# Designing a nanobody against YabP

The target is sporulation protein YabP from Halobacteroidaceae.

Target sequence: MSKHQVRMDNRELLEIEGVIEVINFSDEQISLATELGPLLILGEDLNIQQLNLDNGELIVDGYINGLDYSQDDNGDGILSNLFK

Starting nanobody, numbered sequentially along the chain: EVQLLESGGGLVQPGGSLRLSCAASGRTSNLLAMGWFRQAPGKGREFVATIYLVGDGTYYGDSVKGRFTISRDNSKNTAYLQMNSLRAEDTAVYYCAAAEKLTSKLYLPEEYDYWGQGTQVTVSS

Modelled complex:
Amino acid sequence: MSKHQVRMDNRELLEIEGVIEVINFSDEQISLATELGPLLILGEDLNIQQLNLDNGELIVDGYINGLDYSQDDNGDGILSNLFK
Amino acid sequence: EVQLLESGGGLVQPGGSLRLSCAASGRTSNLLAMGWFRQAPGKGREFVATIYLVGDGTYYGDSVKGRFTISRDNSKNTAYLQMNSLRAEDTAVYYCAAAEKLTSKLYLPEEYDYWGQGTQVTVSS
Repeated sequence: MSKHQVRMDNRELLEIEGVIEVINFSDEQISLATELGPLLILGEDLNIQQLNLDNGELIVDGYINGLDYSQDDNGDGILSNLFK
Repeated sequence: EVQLLESGGGLVQPGGSLRLSCAASGRTSNLLAMGWFRQAPGKGREFVATIYLVGDGTYYGDSVKGRFTISRDNSKNTAYLQMNSLRAEDTAVYYCAAAEKLTSKLYLPEEYDYWGQGTQVTVSS
């Protein structure tokens, strides 16, 4: 069983599994906690069309500009872990 | 299917306070927002407030900002509207609404999927 999956159709529909929490929502950004870390969705006219936190399923529509996982390392996480 | 039940309406003097409650029952796990609209006689429904049920987000109509506060208790599937400094123009039937989506347009009634029966608020000296 996978912990987290993302499927994107036509850059207009995202279906996401393994969602733990919606942290923040706007029509240009959606911040999520997922089983594999924080995820920032960037776009235009974003809407959450469905969320079921019991099974971790999320459906977003709009125009998708990006998916960004880089927020899971606050500060110098990679270098910090290697040398500390 | 979701049912919404409002309570807390009544008669109050200008400057007074009321707290409205809206309890959701049924298939509530898909709800993502709850809000309040009001309708005075001869007018359309006016947006009052909305609260996100996930994440952070509260929004108010310009006529109530600073006087009304929307809050929620997800363990009870209930939204609350604390109305302070009430005025005669606040007299209306107040309707609770709930949506299974989050959009930037939740000030529009058509964005909401479920509606309560309404509770009367009358502000009169």

Every structure and outcome here reflects a computer prediction of the interface rather than a laboratory measurement.

## Round 1

What does G55R do in the binder's CDR2?

It scores below the starting design, which remains the baseline. Binder Gly55 makes a backbone hydrogen bond with target Val22, whereas the arginine variant cannot be placed reliably. A long, charged side chain may be hard to accommodate where the backbones come so close.

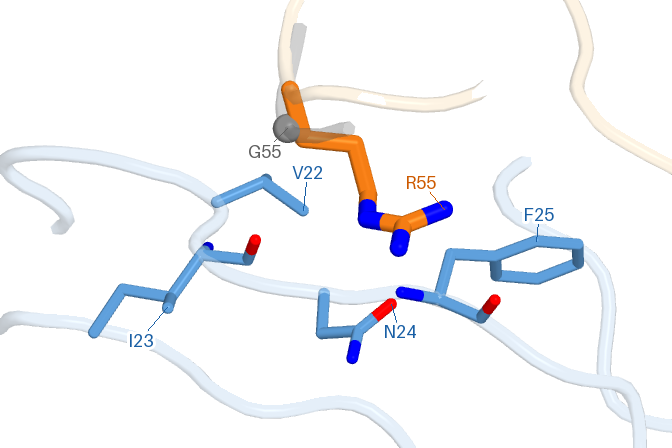
G55R overlaid on the earlier pose, with the old side chain gray, the new one orange, and target Val22, Ile23, Asn24 and Phe25 blue. These views use one predicted model apiece and draw its polar contacts as dashes; a bond that most other predictions lack is treated as absent in the text.

## Round 2

How does L32F+L102D fare?

The pair is inferior by the score and is dropped. In the baseline, binder Leu32 in CDR1 touches target Ile48 and Leu51. Binder Leu102 in CDR3 rests against target Phe25 and Ile48, with a backbone hydrogen bond to the latter. The variant has no dependable placement. Burying aspartate among hydrophobic residues is plausibly costly, though either replacement could be responsible.

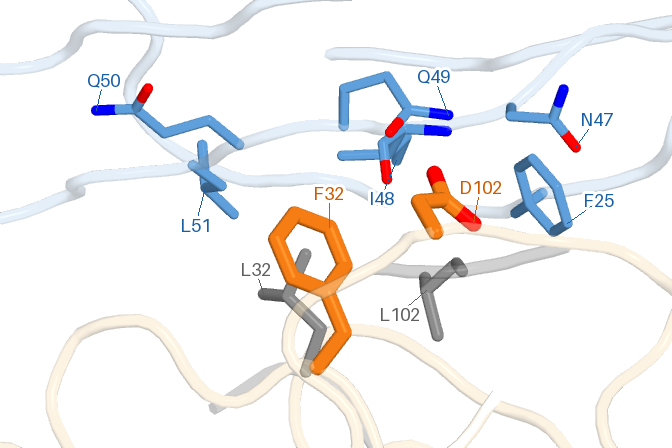
L32F+L102D overlaid on the earlier pose, near target Phe25, Ile48 and Leu51.

## Round 3

What happens with L32F+L102P?

This also scores below the baseline and is discarded. The contacts of both binder leucines give way to an uncertain pose. Proline lacks an amide hydrogen and restricts the backbone, so it could disturb the pairing with target Ile48, but its effect cannot be separated from that of L32F.

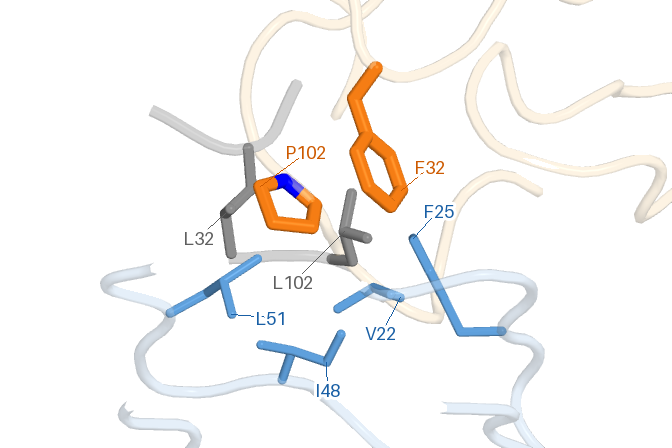
L32F+L102P beside target Val22, Phe25, Ile48 and Leu51.

## Round 4

What comes of exchanging two CDR2 residues through Y52V+V54Y?

The exchange is predicted to be deleterious, so the baseline stands. Binder Tyr52 originally meets target Phe25, and binder Val54 meets target Val22 and Leu51. After the swap, no clear arrangement emerges. The loop's composition is unchanged, which suggests that it matters where the ring and the small branched side chain each sit.

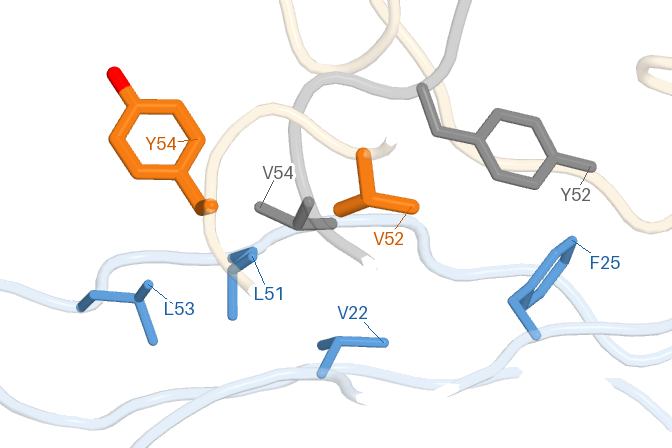
Y52V+V54Y with target Val22, Phe25, Leu51 and Leu53.

## Round 5

Where does Y52F+G55R land?

It scores below the baseline and is set aside. With the binder's position uncertain, neither the contact with target Phe25 nor the backbone bond to target Val22 can be confirmed. G55R is already unfavorable alone, so this says little about removing the tyrosine hydroxyl.

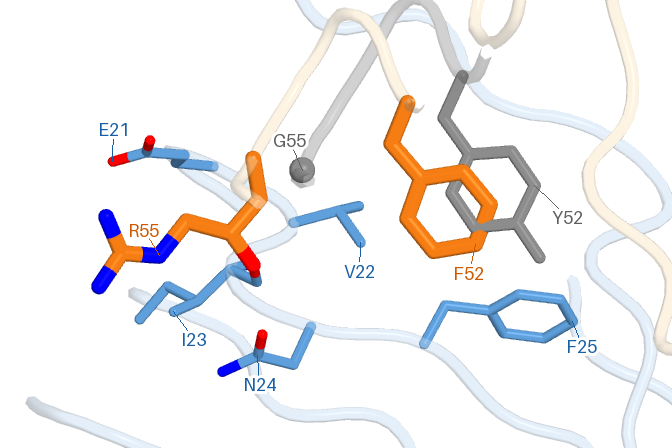
Y52F+G55R along the target stretch from Glu21 to Phe25.

## Round 6

What is the effect of G55A?

It is superior by the score and becomes the baseline. Binder Ala55 nestles against target Val22 in place of glycine's backbone hydrogen bond, while binder Val54 loses its own contact with Val22. A methyl group may supply useful hydrophobic contact in a space that suits arginine poorly.

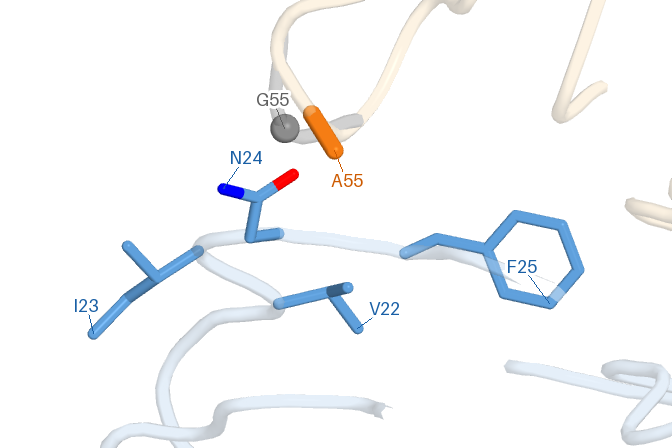
G55A next to target Val22, Ile23, Asn24 and Phe25.

## Round 7

How does the design respond to K101L in CDR3?

It scores far below the baseline, and the replacement is rejected. Binder Lys101 lies against target Gln49, but the leucine variant finds no convincing position. Leucine's forked, nonpolar end may be a poor substitute for a flexible, charged chain beside this polar residue.

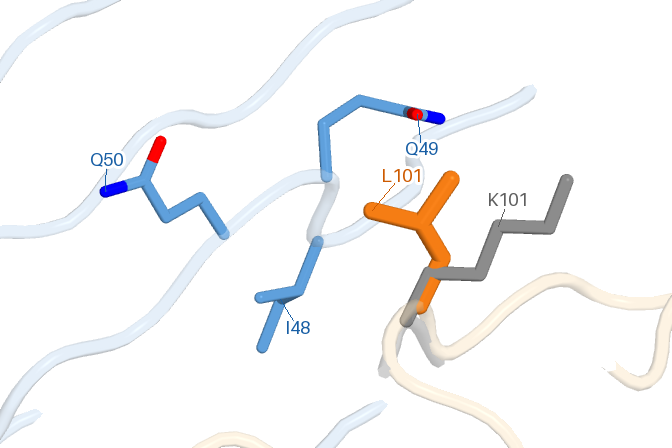
K101L overlaid on the earlier pose, by target Ile48, Gln49 and Gln50.

## Round 8

What follows from K101T+E111Y, both in CDR3?

The pair is predicted to be beneficial, and both replacements are carried forward. The binder shifts: its Thr101 touches target Glu21, whereas lysine touched Gln49, and its Ser104 leaves target Asp27. Binder position 111 has no consistent target contact as either glutamate or tyrosine. The compact threonine may suit its new surroundings, but an indirect contribution from Tyr111 remains possible.

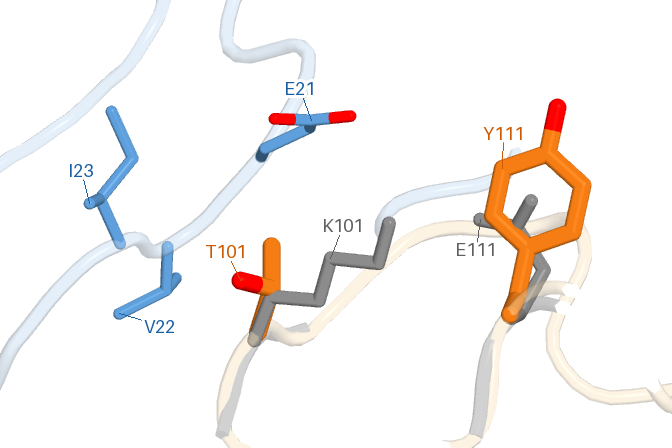
K101T+E111Y near target Glu21, Val22 and Ile23, with the old binder overlaid on the new pose.

## Round 9

What does L32F do on its own?

It is far inferior by the score, so leucine stays. In the current baseline, binder Leu32 contacts target Val22. Phenylalanine instead meets target Ile48, Gln50 and Leu51 as the pose shifts, and binder Ser104 regains target Asp27. The larger ring seems to push the binder into a less favorable arrangement, despite the added contacts.

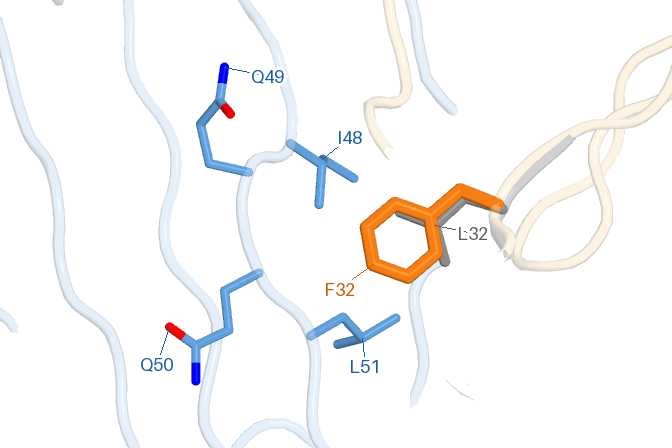
L32F near target Ile48, Gln50 and Leu51, with the old binder overlaid on the new pose.

## Round 10

How does L31I in CDR1 compare?

It scores above the baseline and is kept. Neither leucine nor isoleucine at binder position 31 touches the target consistently, so the contacts do not explain the gain. An influence on the shape of the loop carrying Leu32 is one possibility.

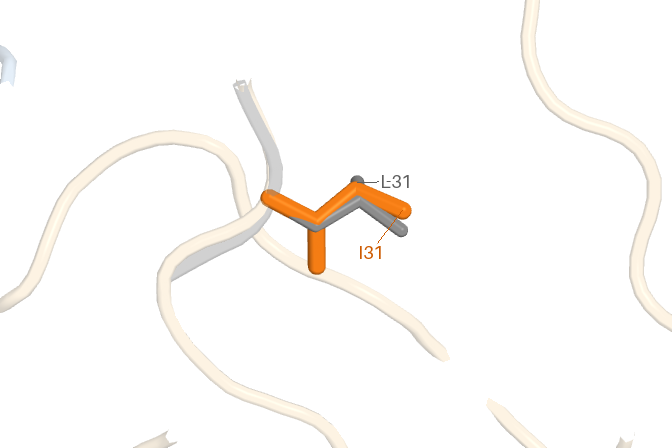
L31I, with no target residue near enough to be drawn.

## Round 11

What is the result of T101F?

The replacement is predicted to be strongly deleterious and is not adopted. Binder Thr101 sits against target Glu21, whereas Phe101 lies against target Gln49 in a different pose. The aromatic ring is probably too bulky for the site that threonine occupies.

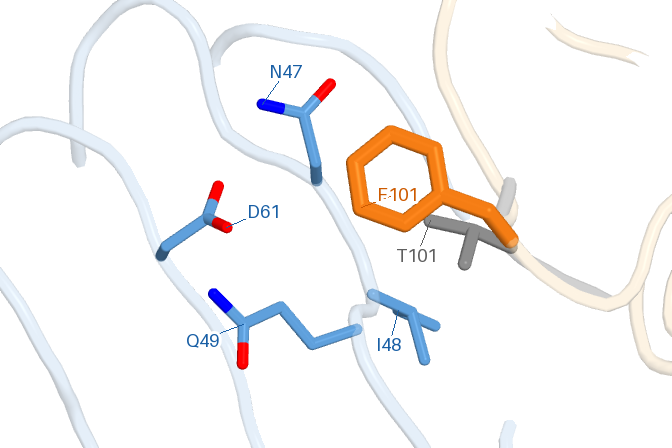
T101F near target Asn47, Ile48, Gln49 and Asp61, with the old binder overlaid on the new pose.

## Round 12

How does A55F+L102W turn out?

It scores far below the baseline, which is retained. By now, binder Ala55 contacts target Ile48 and Leu51, while binder Leu102 leans on target Val22 and shares a backbone hydrogen bond with it. Both have thus changed partners since the early rounds. The variant's placement is unresolved. Large rings may crowd these close contacts, although neither replacement can be blamed individually.

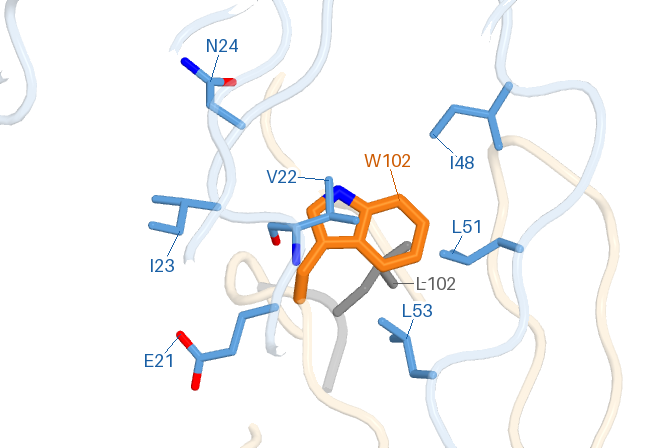
L102W overlaid on the earlier pose, with target residues including Val22, Ile48 and Leu51.

## Round 13

What does T58A+T101V bring?

The combination is superior by the score and becomes the baseline. Binder Val101 keeps the contact with target Glu21 and also reaches target Ile23. Valine resembles threonine in shape, with a methyl replacing the hydroxyl, which plausibly suits the nonpolar isoleucine. Binder position 58 in CDR2 has no persistent target contact before or after, but the gain belongs to the pair.

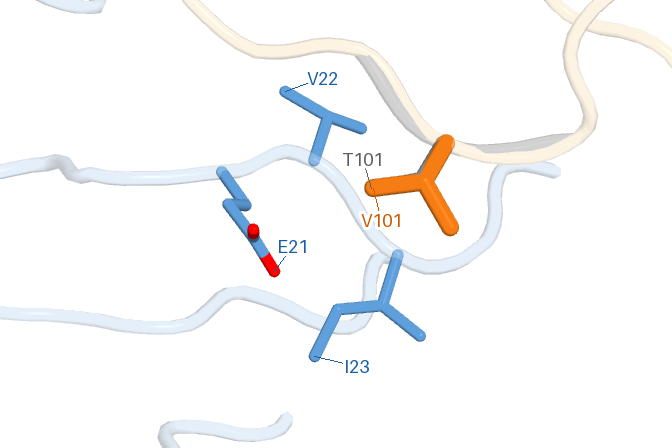
T101V beside target Glu21, Val22 and Ile23.

## Round 14

What happens when Y52W changes the aromatic side chain in CDR2?

The design is far inferior by the score, and tyrosine stays. Binder Tyr52 now rests on target Leu51, while the tryptophan variant yields no trustworthy pose. Its fused rings may need more room than this site offers.

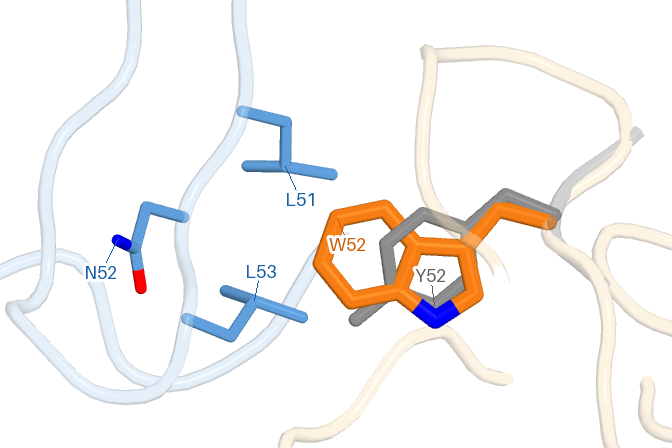
Y52W overlaid on the earlier pose, by target Leu51, Asn52 and Leu53.

## Round 15

How does Y59Q in CDR2 affect the design?

It is predicted to be roughly neutral, and the baseline is unchanged. Neither tyrosine nor glutamine at binder position 59 maintains a contact with the target, consistent with a site that contributes little to the interface.

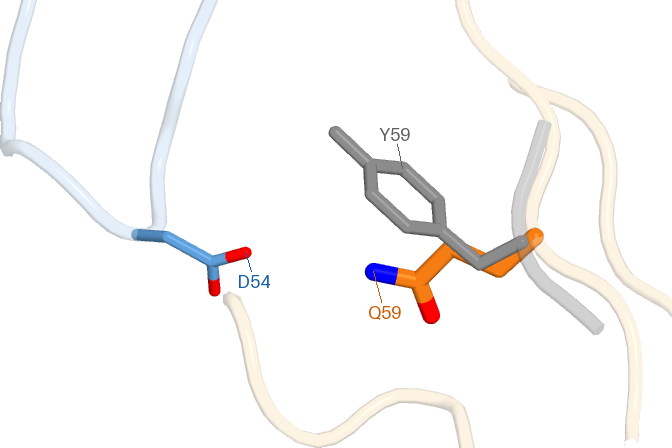
Y59Q with target Asp54.

## Round 16

Where does V101H stand?

It scores far below the baseline, so valine remains. Binder His101 forms a hydrogen bond to target Glu21, but valine's close fit against target Glu21 and Ile23 disappears, and binder Leu32 loses target Val22. The new bond apparently cannot make up for the disturbed packing.

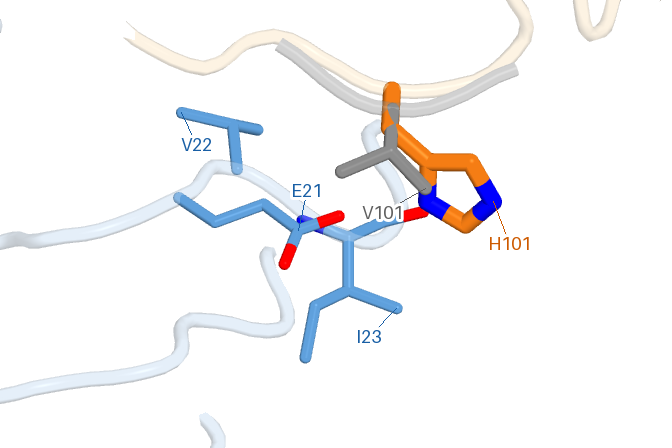
V101H next to target Glu21, Val22 and Ile23.

## Round 17

What is the outcome of Y52F+V54I?

The pair is inferior by the score and is not kept. Binder Phe52 preserves tyrosine's contact with target Leu51, and binder Ile54 retains target Phe25 while adding Ile48. These contacts do not account for the decline. Either the missing hydroxyl or the extra bulk could matter.

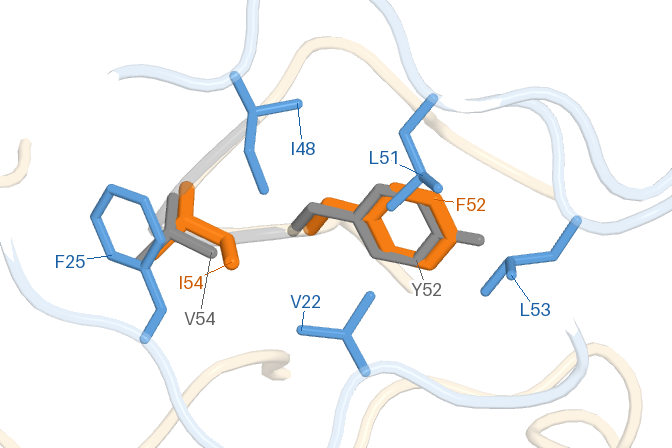
Y52F+V54I with target residues including Phe25, Ile48 and Leu51.

## The resulting design

The best design overall comes from round 13. It carries L31I+G55A+T58A+K101V+E111Y, scores far above the start, and has a confidently predicted interface.

Final sequence: EVQLLESGGGLVQPGGSLRLSCAASGRTSNILAMGWFRQAPGKGREFVATIYLVADGAYYGDSVKGRFTISRDNSKNTAYLQMNSLRAEDTAVYYCAAAEVLTSKLYLPEYYDYWGQGTQVTVSS

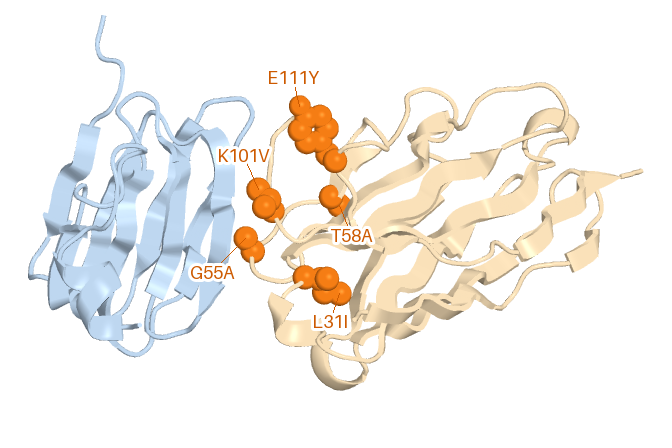
The whole final complex, with the target pale blue, the binder pale orange, and side chains that differ from the start shown as orange spheres.

## What does this target want from a binder?

The predictions favor closely fitting, mostly hydrophobic side chains against the target strands bearing Glu21 to Phe25, Ile48 and Leu51.

In the binder's CDR3, they favor a compact, beta-branched residue at 101, with valine meeting target Glu21 and Ile23. Binder Leu102 supplies both packing and a backbone hydrogen bond at target Val22, and binder Ser104 touches target loop residue Leu53. In CDR1, Leu32 covers target Val22 and Asn24. In CDR2, the favored set is Tyr52 against target Leu51, Val54 against target Phe25, and the small Ala55 against target Ile48 and Leu51. Binder Ile31 is favored without a stable contact, while Ala58 and Tyr111 are supported only as members of pairs.

The predictions mainly disfavor added bulk at the binder's contact positions: phenylalanine at 32, tryptophan at 52, arginine at 55, and phenylalanine or histidine at 101. Leucine at 101 also fares poorly in the earlier pose. Aspartate, proline and tryptophan at 102 appear only in unfavorable pairs, so keeping leucine there is the cautious choice. An extra contact or hydrogen bond seems to offer little when it disturbs the fit around it.